User: A lone tryptophan lies on a strand of the target, an AbrB/MazE/SpoVT family DNA-binding domain-containing protein from Bacteroidales. What does an antibody Fv need to bind the site around it?

Target sequence: MKSILPNSRKHDISFHASGKIDISAHIARKLSLAPGDVIDIVQEYGEMYLYVKLRSGNYVGRHDGRVWATANGKGTFRTCSKALATAMLVAAGVNGRLRCPCGTEIERDNTKYITIIYRCSL

Starting Fv: VH: QVQLQQPGTELVNPGASLKMSCKTSGYNFKFFLVHWVKQTPGQGLEWIGAIYPGLGRTSYSQKFKGKATLTTDTSSSTAYMQLSSLTSEDSAVYYCARLLESYLDYWGQGTSVTVSS VL: QIVLTQSPSSLAVSVGEKVTLSCKSSQSLLFEDSGLNYLAWYQQKSGRSPKLLLHWGSTRASGVPDRFTGSGSGTDFTLTISSVKAEDLAVYYCQQSVSAEPTFGGGTKLEIK

A model of the two together, with the target as the first chain:
């Protein structure tokens, strides 16, 4: 049996004014996240896409957006980026914190992209 | 509480291989990296490599590629390191440690390896 | 590869004295976008494994007394023990985790007179 209500209230990723970004275990599994992976968000035609930019072990140097597993032990991940968090907060027109469901997956050039649903249209 | 348990001592012959264990408890093993660190007497700490048990993904210090092999057994929450072609230079204390965020918050007690001359 | 240089290599102090230990990095450990310094400090007592003291440059790990403080940013970091106790006899290591291969400083041995 399935809920009639849509999953628009699930919180798959959150963005904070401090730069804190939390990624749910569900999205971490979809992206096959590991500690040390670098995530990024790209905008295309008004849509925001989350993806893994660099896999741990396959890059040199320092990169913003490097994720780590959170202490809760439930498979959630965190990164800190004021640039990414601020861009999302501004795009959503909110202050302080933004909690988003994620939506459609697309694959391009062996890279999985997941949409971030940052607006609720009425 | 988080624990990493290692055997205390290993005495081995030159040229042999040694597989040492790191038995973990008190946390969800598959979600955190396990790092391995070498400490020689009178020297500092050297990073050997890390393994992510959730995906089996490994990374190694260039110095230890070909020397160390990292594996896990998720059903027993145990990480392993195998050292091959042992020499007296491999005599050291070897630690496993859990990575939380960007730091090693819990360490095993270390395995003291002596390669007999 | 990022090199961490600790100084002094050793020192001896009396109980109650203030101690400062230096860790200098060959490259910045600061990620300006996050404001985080990817530096940790460990304490290792003789015959024991290392124990985490500080992370993110200055954040105390759980159960670490407030006499241990971390300061500095970028390339220059300091561990301060405001009033040394006999139990603080140990070697202190810094570690960076900016690069894919973490590295440790050479350590500072603290002895109690």
């Amino acid at each position: 049996m399935k809920s009639i209500l849509p999953n628009s209230r699930k919180h798959d990723i959150s963005f904070h004014a401090s730069g804190k970004i939390d990624i749910s275990a569900h999205i971490a599994r979809k992206l096959s996240l590991a500690p040390g992976d670098v995530i990024d968000i790209v905008q295309e035609y008004g849509e925001m896409y989350l993806y893994v930019k660099l896999r741990s072990g396959n890059y040199v140097g320092r990169h913003d957006g490097r994720v780590w597993a959170t202490a809760n032990g439930k498979g959630t991940f965190r990164t800190c980026s004021k640039a990414l968090a601020t861009a999302m907060l501004v795009a959503a027109g909110v202050n302080g914190r933004l909690r988003c469901p994620c939506g459609t997956e697309i694959e391009r050039d062996n890279t999985k992209y997941i949409t971030i649903i940052y607006r609720c249209s009425l | 509480q988080v624990q990493l348990q290692q055997p205390g001592t290993e005495l081995v012959n030159p040229g042999a291989s040694l597989k040492m264990s790191c038995k973990t408890s008190g946390y969800n093993f598959k979600f955190f990296l396990v790092h391995w660190v070498k400490q020689t007497p009178g020297q500092g700490l050297e990073w050997i490599g890390a393994i992510y048990p959730g995906l089996g993904r490994t990374s190694y210090s260039q110095k230890f590629k070909g020397k160390a092999t990292l594996t896990t057994d998720t059903s027993s929450s145990t990480a392993y390191m195998q050292l091959s072609s042992l020499t007296s230079e491999d005599s050291a204390v070897y630690y496993c440690a859990r990575l939380l965020e960007s730091y090693l918050d819990y360490w095993g007690q270390g395995t003291s390896v002596t390669v007999s001359s | 590869q990022i090199v961490l240089t600790q100084s002094p290599s050793s020192l001896a102090v009396s109980v109650g004295e203030k101690v400062t230990l230096s860790c200098k990095s060959s490259q910045s450990l600061l990620f300006e976008d996050s404001g985080l310094n990817y530096l940790a400090w460990y304490q290792q007592k003789s015959g024991r494994s290392p124990k985490l003291l500080l992370h993110w440059g200055s954040t105390r790990a759980s159960g670490v007394p407030d006499r241990f403080t971390g300061s500095g940013s970028g390339t220059d970091f300091t561990l301060t023990i405001s009033s040394v106790k006999a139990e603080d006899l140990a070697v202190y290591y810094c570690q960076q985790s900016v690069s894919a291969e973490p590295t440790f400083g050479g350590g500072t041995k603290l002895e109690i007179k």

Expert: The structures and binding effects here are computed predictions, so experiments could show something different. Binder residues are marked HC or LC for heavy or light chain and numbered sequentially along each; unmarked residues are the target's. Initially, HC E101 and LC W56 rest against that tryptophan, W68. The HC also covers the loops around P35 and G73, while the LC meets R62, R66 and C80 to A83.

User: What does HC Y52->W/LC S28->G do?

Expert: The pair is predicted to diminish binding greatly and is dropped. HC Y52 in CDR-H2 lies against A34 and P35, and LC S28 in CDR-L1 has a backbone hydrogen bond with R62. The mutant cannot be placed reliably on the target, and this design cannot separate the mutations' effects.

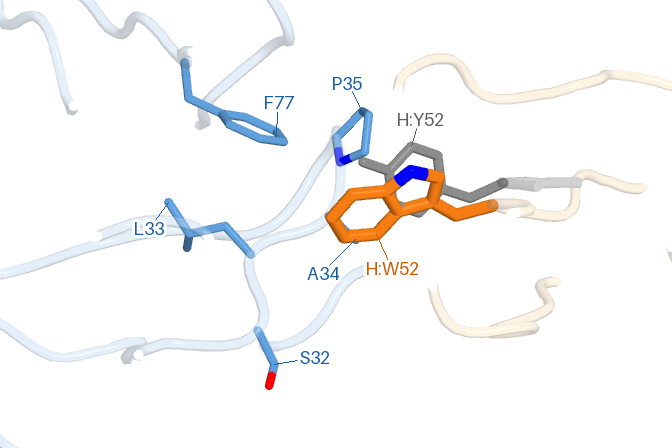
HC Y52->W near A34, P35 and F77, with the old side chain gray, the new one orange and target residues blue. The close-ups each come from a single predicted structure, whose polar contacts are dashed; only those that persist from model to model count as bonds in the text.

User: And HC F32->Y?

Expert: It is predicted to boost binding and becomes the running best. This CDR-H1 ring still touches A69 and G73, but now also hydrogen bonds to the backbone of T70 and G73. The added hydroxyl probably satisfies exposed backbone groups in that loop without sacrificing packing.

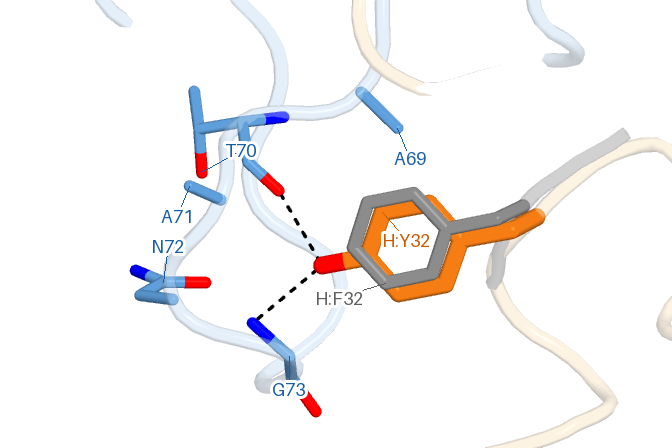
HC F32->Y beside the target stretch from A69 to G73.

User: How does LC F31->I fare?

Expert: A boost in binding is predicted, so it is carried forward. In CDR-L1, phenylalanine presses against R62 and H63, whereas isoleucine only grazes them and D64. Elsewhere, LC D33 stops packing against D64, HC E101 gains a backbone hydrogen bond with A69, and LC S99 and LC A100 reach G61 and Y59. The smaller side chain may let neighboring loops settle closer.

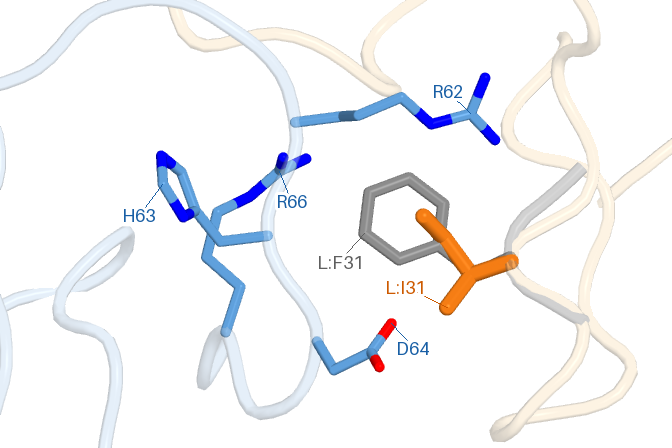
LC F31->I with R62, H63, D64 and R66.

User: What about HC Y52->G?

Expert: This mutation is predicted to diminish binding sharply, and the running best stands. Glycine removes the ring covering A34 and P35, and no dependable complex emerges. Aromatic rings stack well on proline, so lost packing is a likely cause, perhaps alongside a looser CDR-H2.

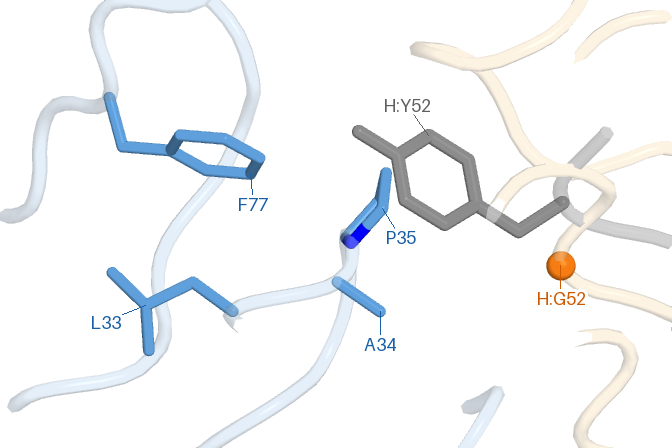
HC Y52->G near L33, A34, P35 and F77.

User: What happens with HC L99->E/HC S102->V?

Expert: Together they are predicted to boost binding, and both join the running best. Neither original CDR-H3 residue touches the target consistently. Now the valine sits against W68, the glutamate brushes P35, and LC S99 gains a backbone hydrogen bond with R66. Nonpolar cover for the tryptophan is a plausible benefit, though neither mutation can take the credit alone.

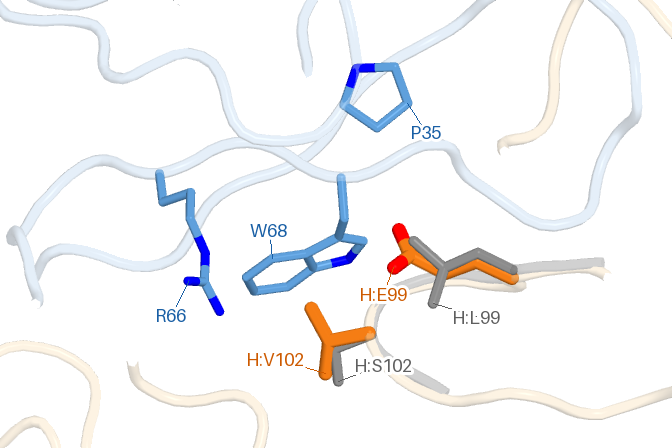
HC L99->E/HC S102->V with P35, R66 and W68.

User: And HC R57->M/HC L100->H?

Expert: Predicted binding is greatly diminished, so neither is kept. HC R57 in CDR-H2, although near the like-charged R55, forms a salt bridge with D37, touches A34 and hydrogen bonds to the S32 backbone. HC L100 in CDR-H3 contacts A71. The mutant has no trustworthy placement. Losing the salt bridge could be responsible, but so could a polar histidine beside A71.

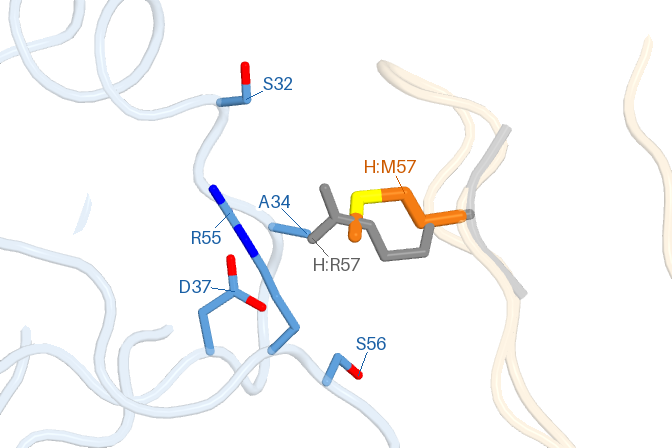
HC R57->M near S32, A34, D37 and R55.

User: What does HC F31->W do?

Expert: Predicted binding is about the same, and phenylalanine stays. That CDR-H1 ring lies along G73, K74 and G75. Tryptophan trades G73 for R29, apparently an even exchange.

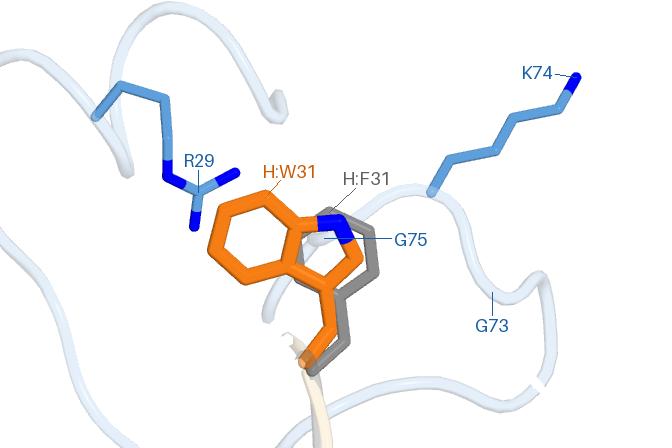
HC F31->W with R29, G73, K74 and G75.

User: How about HC Y52->L/LC Q27->Y?

Expert: This pair is predicted to diminish binding and is set aside. Leucine still reaches A34 and P35, while the new CDR-L1 tyrosine loses glutamine's faint contact with R62. LC S99 and LC A100 also lose their contacts with G61, and LC S99 its bond with R66. Leucine may replace the ring imperfectly, but the LC losses could matter too.

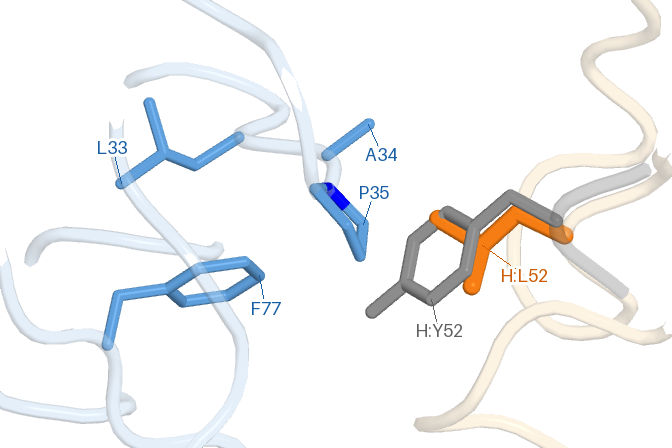
HC Y52->L beside L33, A34, P35 and F77.

User: And LC L30->N?

Expert: It leaves predicted binding essentially unchanged and is not adopted. This CDR-L1 position's backbone hydrogen bond with R62 fades to a light touch. LC D33 loses S81 but escapes the like-charged D64, while LC I31 gains contact with D64 and LC Y38 with W68. These shifts may cancel.

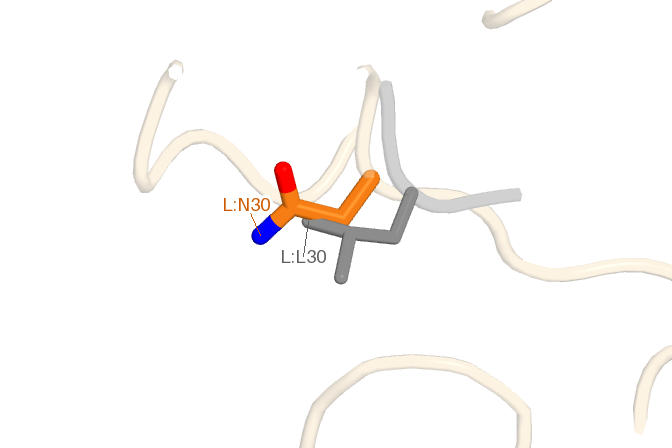
LC L30->N, with no target residue near enough to be drawn.

User: What about HC F31->T?

Expert: Binding is predicted to hold level, so the running best stands. Threonine touches only G75, giving up G73 and K74, which suggests the ring's broader coverage contributes little.

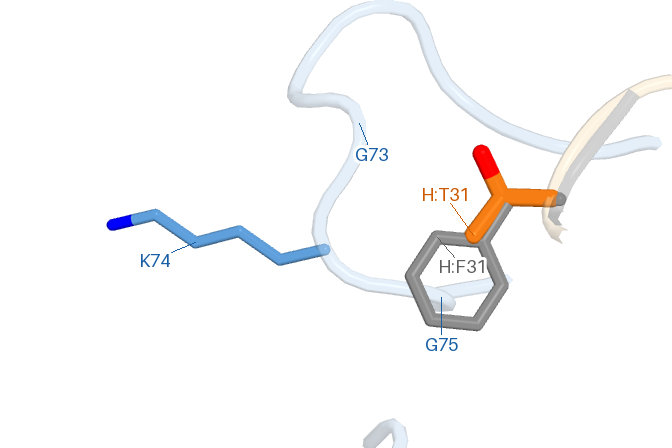
HC F31->T near G73, K74 and G75.

User: What comes of LC I31->V/LC A100->W?

Expert: No clear change in binding is predicted, and neither is kept. Valine sits more closely against R62. In CDR-L3, tryptophan retains Y59 and reaches G36, S56 and G57, but gives up alanine's V60 contact and backbone bond with G61. LC S99 also loses its bond with R66. The added surface may merely offset the lost hydrogen bonds.

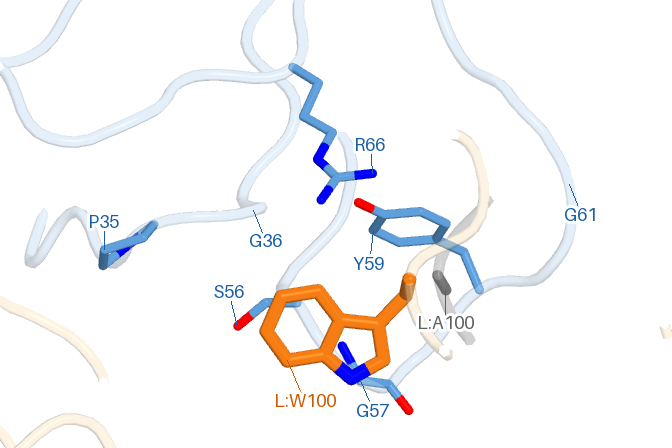
LC A100->W with G36, S56, G57, Y59 and G61.

User: And LC V98->D?

Expert: Predicted binding stays much the same, and valine remains. Aspartate preserves this CDR-L3 position's contact with R62 and backbone bond with R66, adding a salt bridge to R62. Meanwhile LC D33 loses S81 and swaps a backbone bond with K82 for packing. Those losses, or the cost of stripping water from the charges, may absorb the gain.

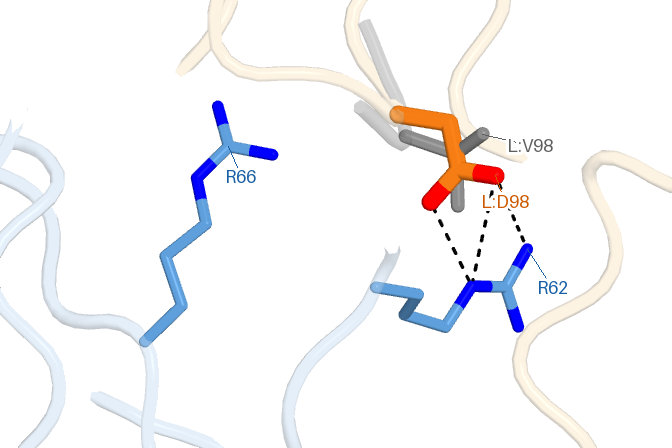
LC V98->D beside R62 and R66.

User: How does LC S99->D fare?

Expert: It is predicted to be neutral for binding and is not carried forward. Aspartate keeps serine's G61 contact and backbone bond with R66, and also touches R62. That arginine gains a hydrogen bond with LC Q27 but loses one with LC L30, so it seems mainly to change partners.

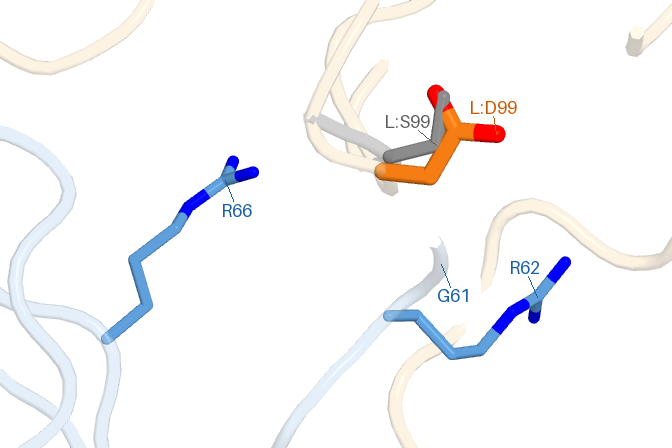
LC S99->D with G61, R62 and R66.

User: What does HC Y32->I do?

Expert: It is predicted to diminish binding, so tyrosine stays. Tyrosine nestles against A69, T70 and G73 and hydrogen bonds to the backbone of T70, A71 and G73. Isoleucine makes no lasting contact, presumably because it lacks both the reach and the hydroxyl.

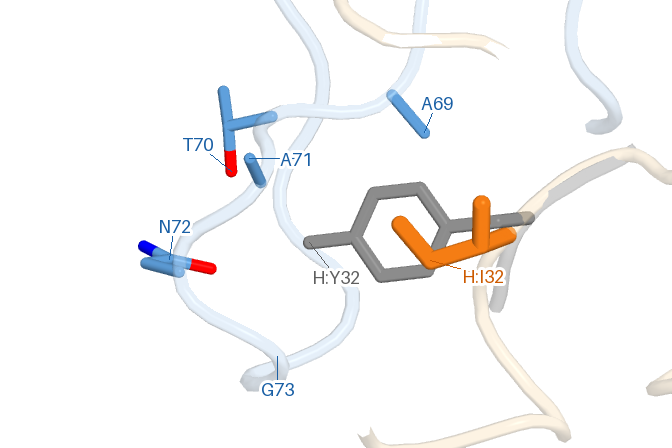
HC Y32->I beside the target stretch from A69 to G73.

User: And HC F31->L?

Expert: Modelled binding hardly moves, and the running best stands. Leucine covers G73, K74 and G75 as phenylalanine does. HC Y32 loses its packing with T70 and HC R57 its bond to S32, at no evident cost.

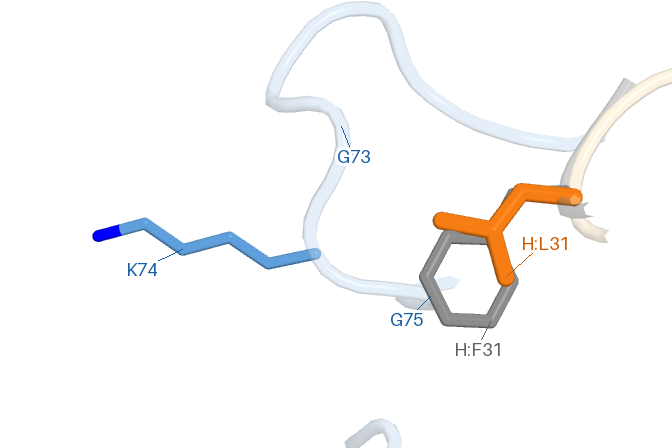
HC F31->L near G73, K74 and G75.

User: What about HC L100->V?

Expert: The prediction is for similar binding, so leucine is retained. Both side chains contact A71, suggesting that a shorter nonpolar group suffices against this alanine.

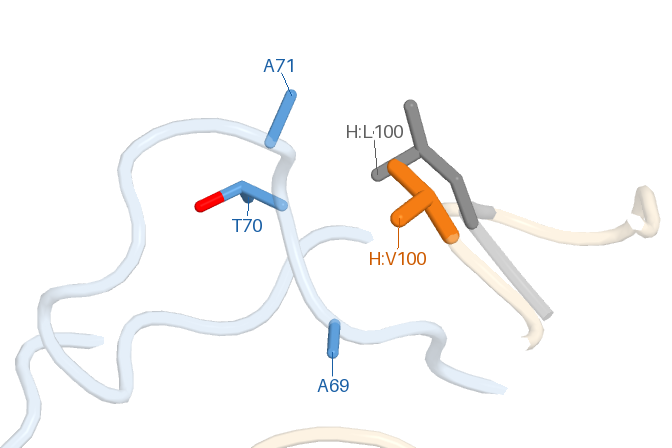
HC L100->V with A69, T70 and A71.

User: And HC R57->S/LC S34->R?

Expert: These mutations are predicted to diminish binding severely and are discarded. No reliable complex is modelled. Serine cannot reproduce the salt bridge from HC R57 to D37, and arginine puts bulk and charge where LC S34, in CDR-L1, fits against C80. Either could be the cause.

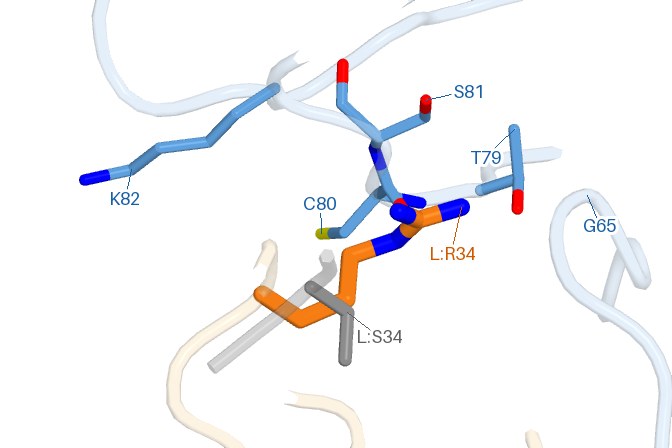
LC S34->R, laid onto the earlier design's pose, near T79, C80, S81 and K82.

User: Which design is best overall?

Expert: The one carrying HC F32->Y/HC L99->E/HC S102->V/LC F31->I, which together are predicted to boost binding greatly over the start.

Its sequence: VH: QVQLQQPGTELVNPGASLKMSCKTSGYNFKFYLVHWVKQTPGQGLEWIGAIYPGLGRTSYSQKFKGKATLTTDTSSSTAYMQLSSLTSEDSAVYYCARELEVYLDYWGQGTSVTVSS VL: QIVLTQSPSSLAVSVGEKVTLSCKSSQSLLIEDSGLNYLAWYQQKSGRSPKLLLHWGSTRASGVPDRFTGSGSGTDFTLTISSVKAEDLAVYYCQQSVSAEPTFGGGTKLEIK

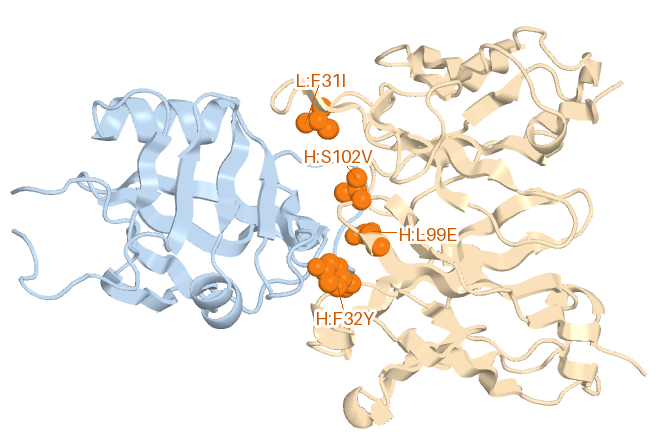
The whole final complex, with the target pale blue, the binder pale orange and side chains that differ from the start as orange spheres.

User: So what does this target want from a binder?

Expert: The predictions most clearly favor tyrosine at HC 32, bonding to the backbone of the T70 to G73 loop, and at HC 52, covering A34 and P35. They prefer a smaller, branched side chain to phenylalanine at LC 31. They also favor HC E99 and HC V102 as a pair, with the valine joining HC E101, LC L36 and LC W56 around W68.

Much of the LC's modelled grip involves backbone hydrogen bonds, from CDR-L3 to G61 and R66 and from CDR-L1 to R62, K82 and A83. Adding negative charge at LC 98 or LC 99 brings no predicted gain, despite the nearby arginines. HC 31 tolerates varied sizes, and HC 100 accepts leucine or valine.

The predictions argue against glycine at HC 52 and isoleucine at HC 32. Keeping HC R57 opposite D37 and a small residue at LC 34 also looks prudent, though that evidence comes only from paired mutations.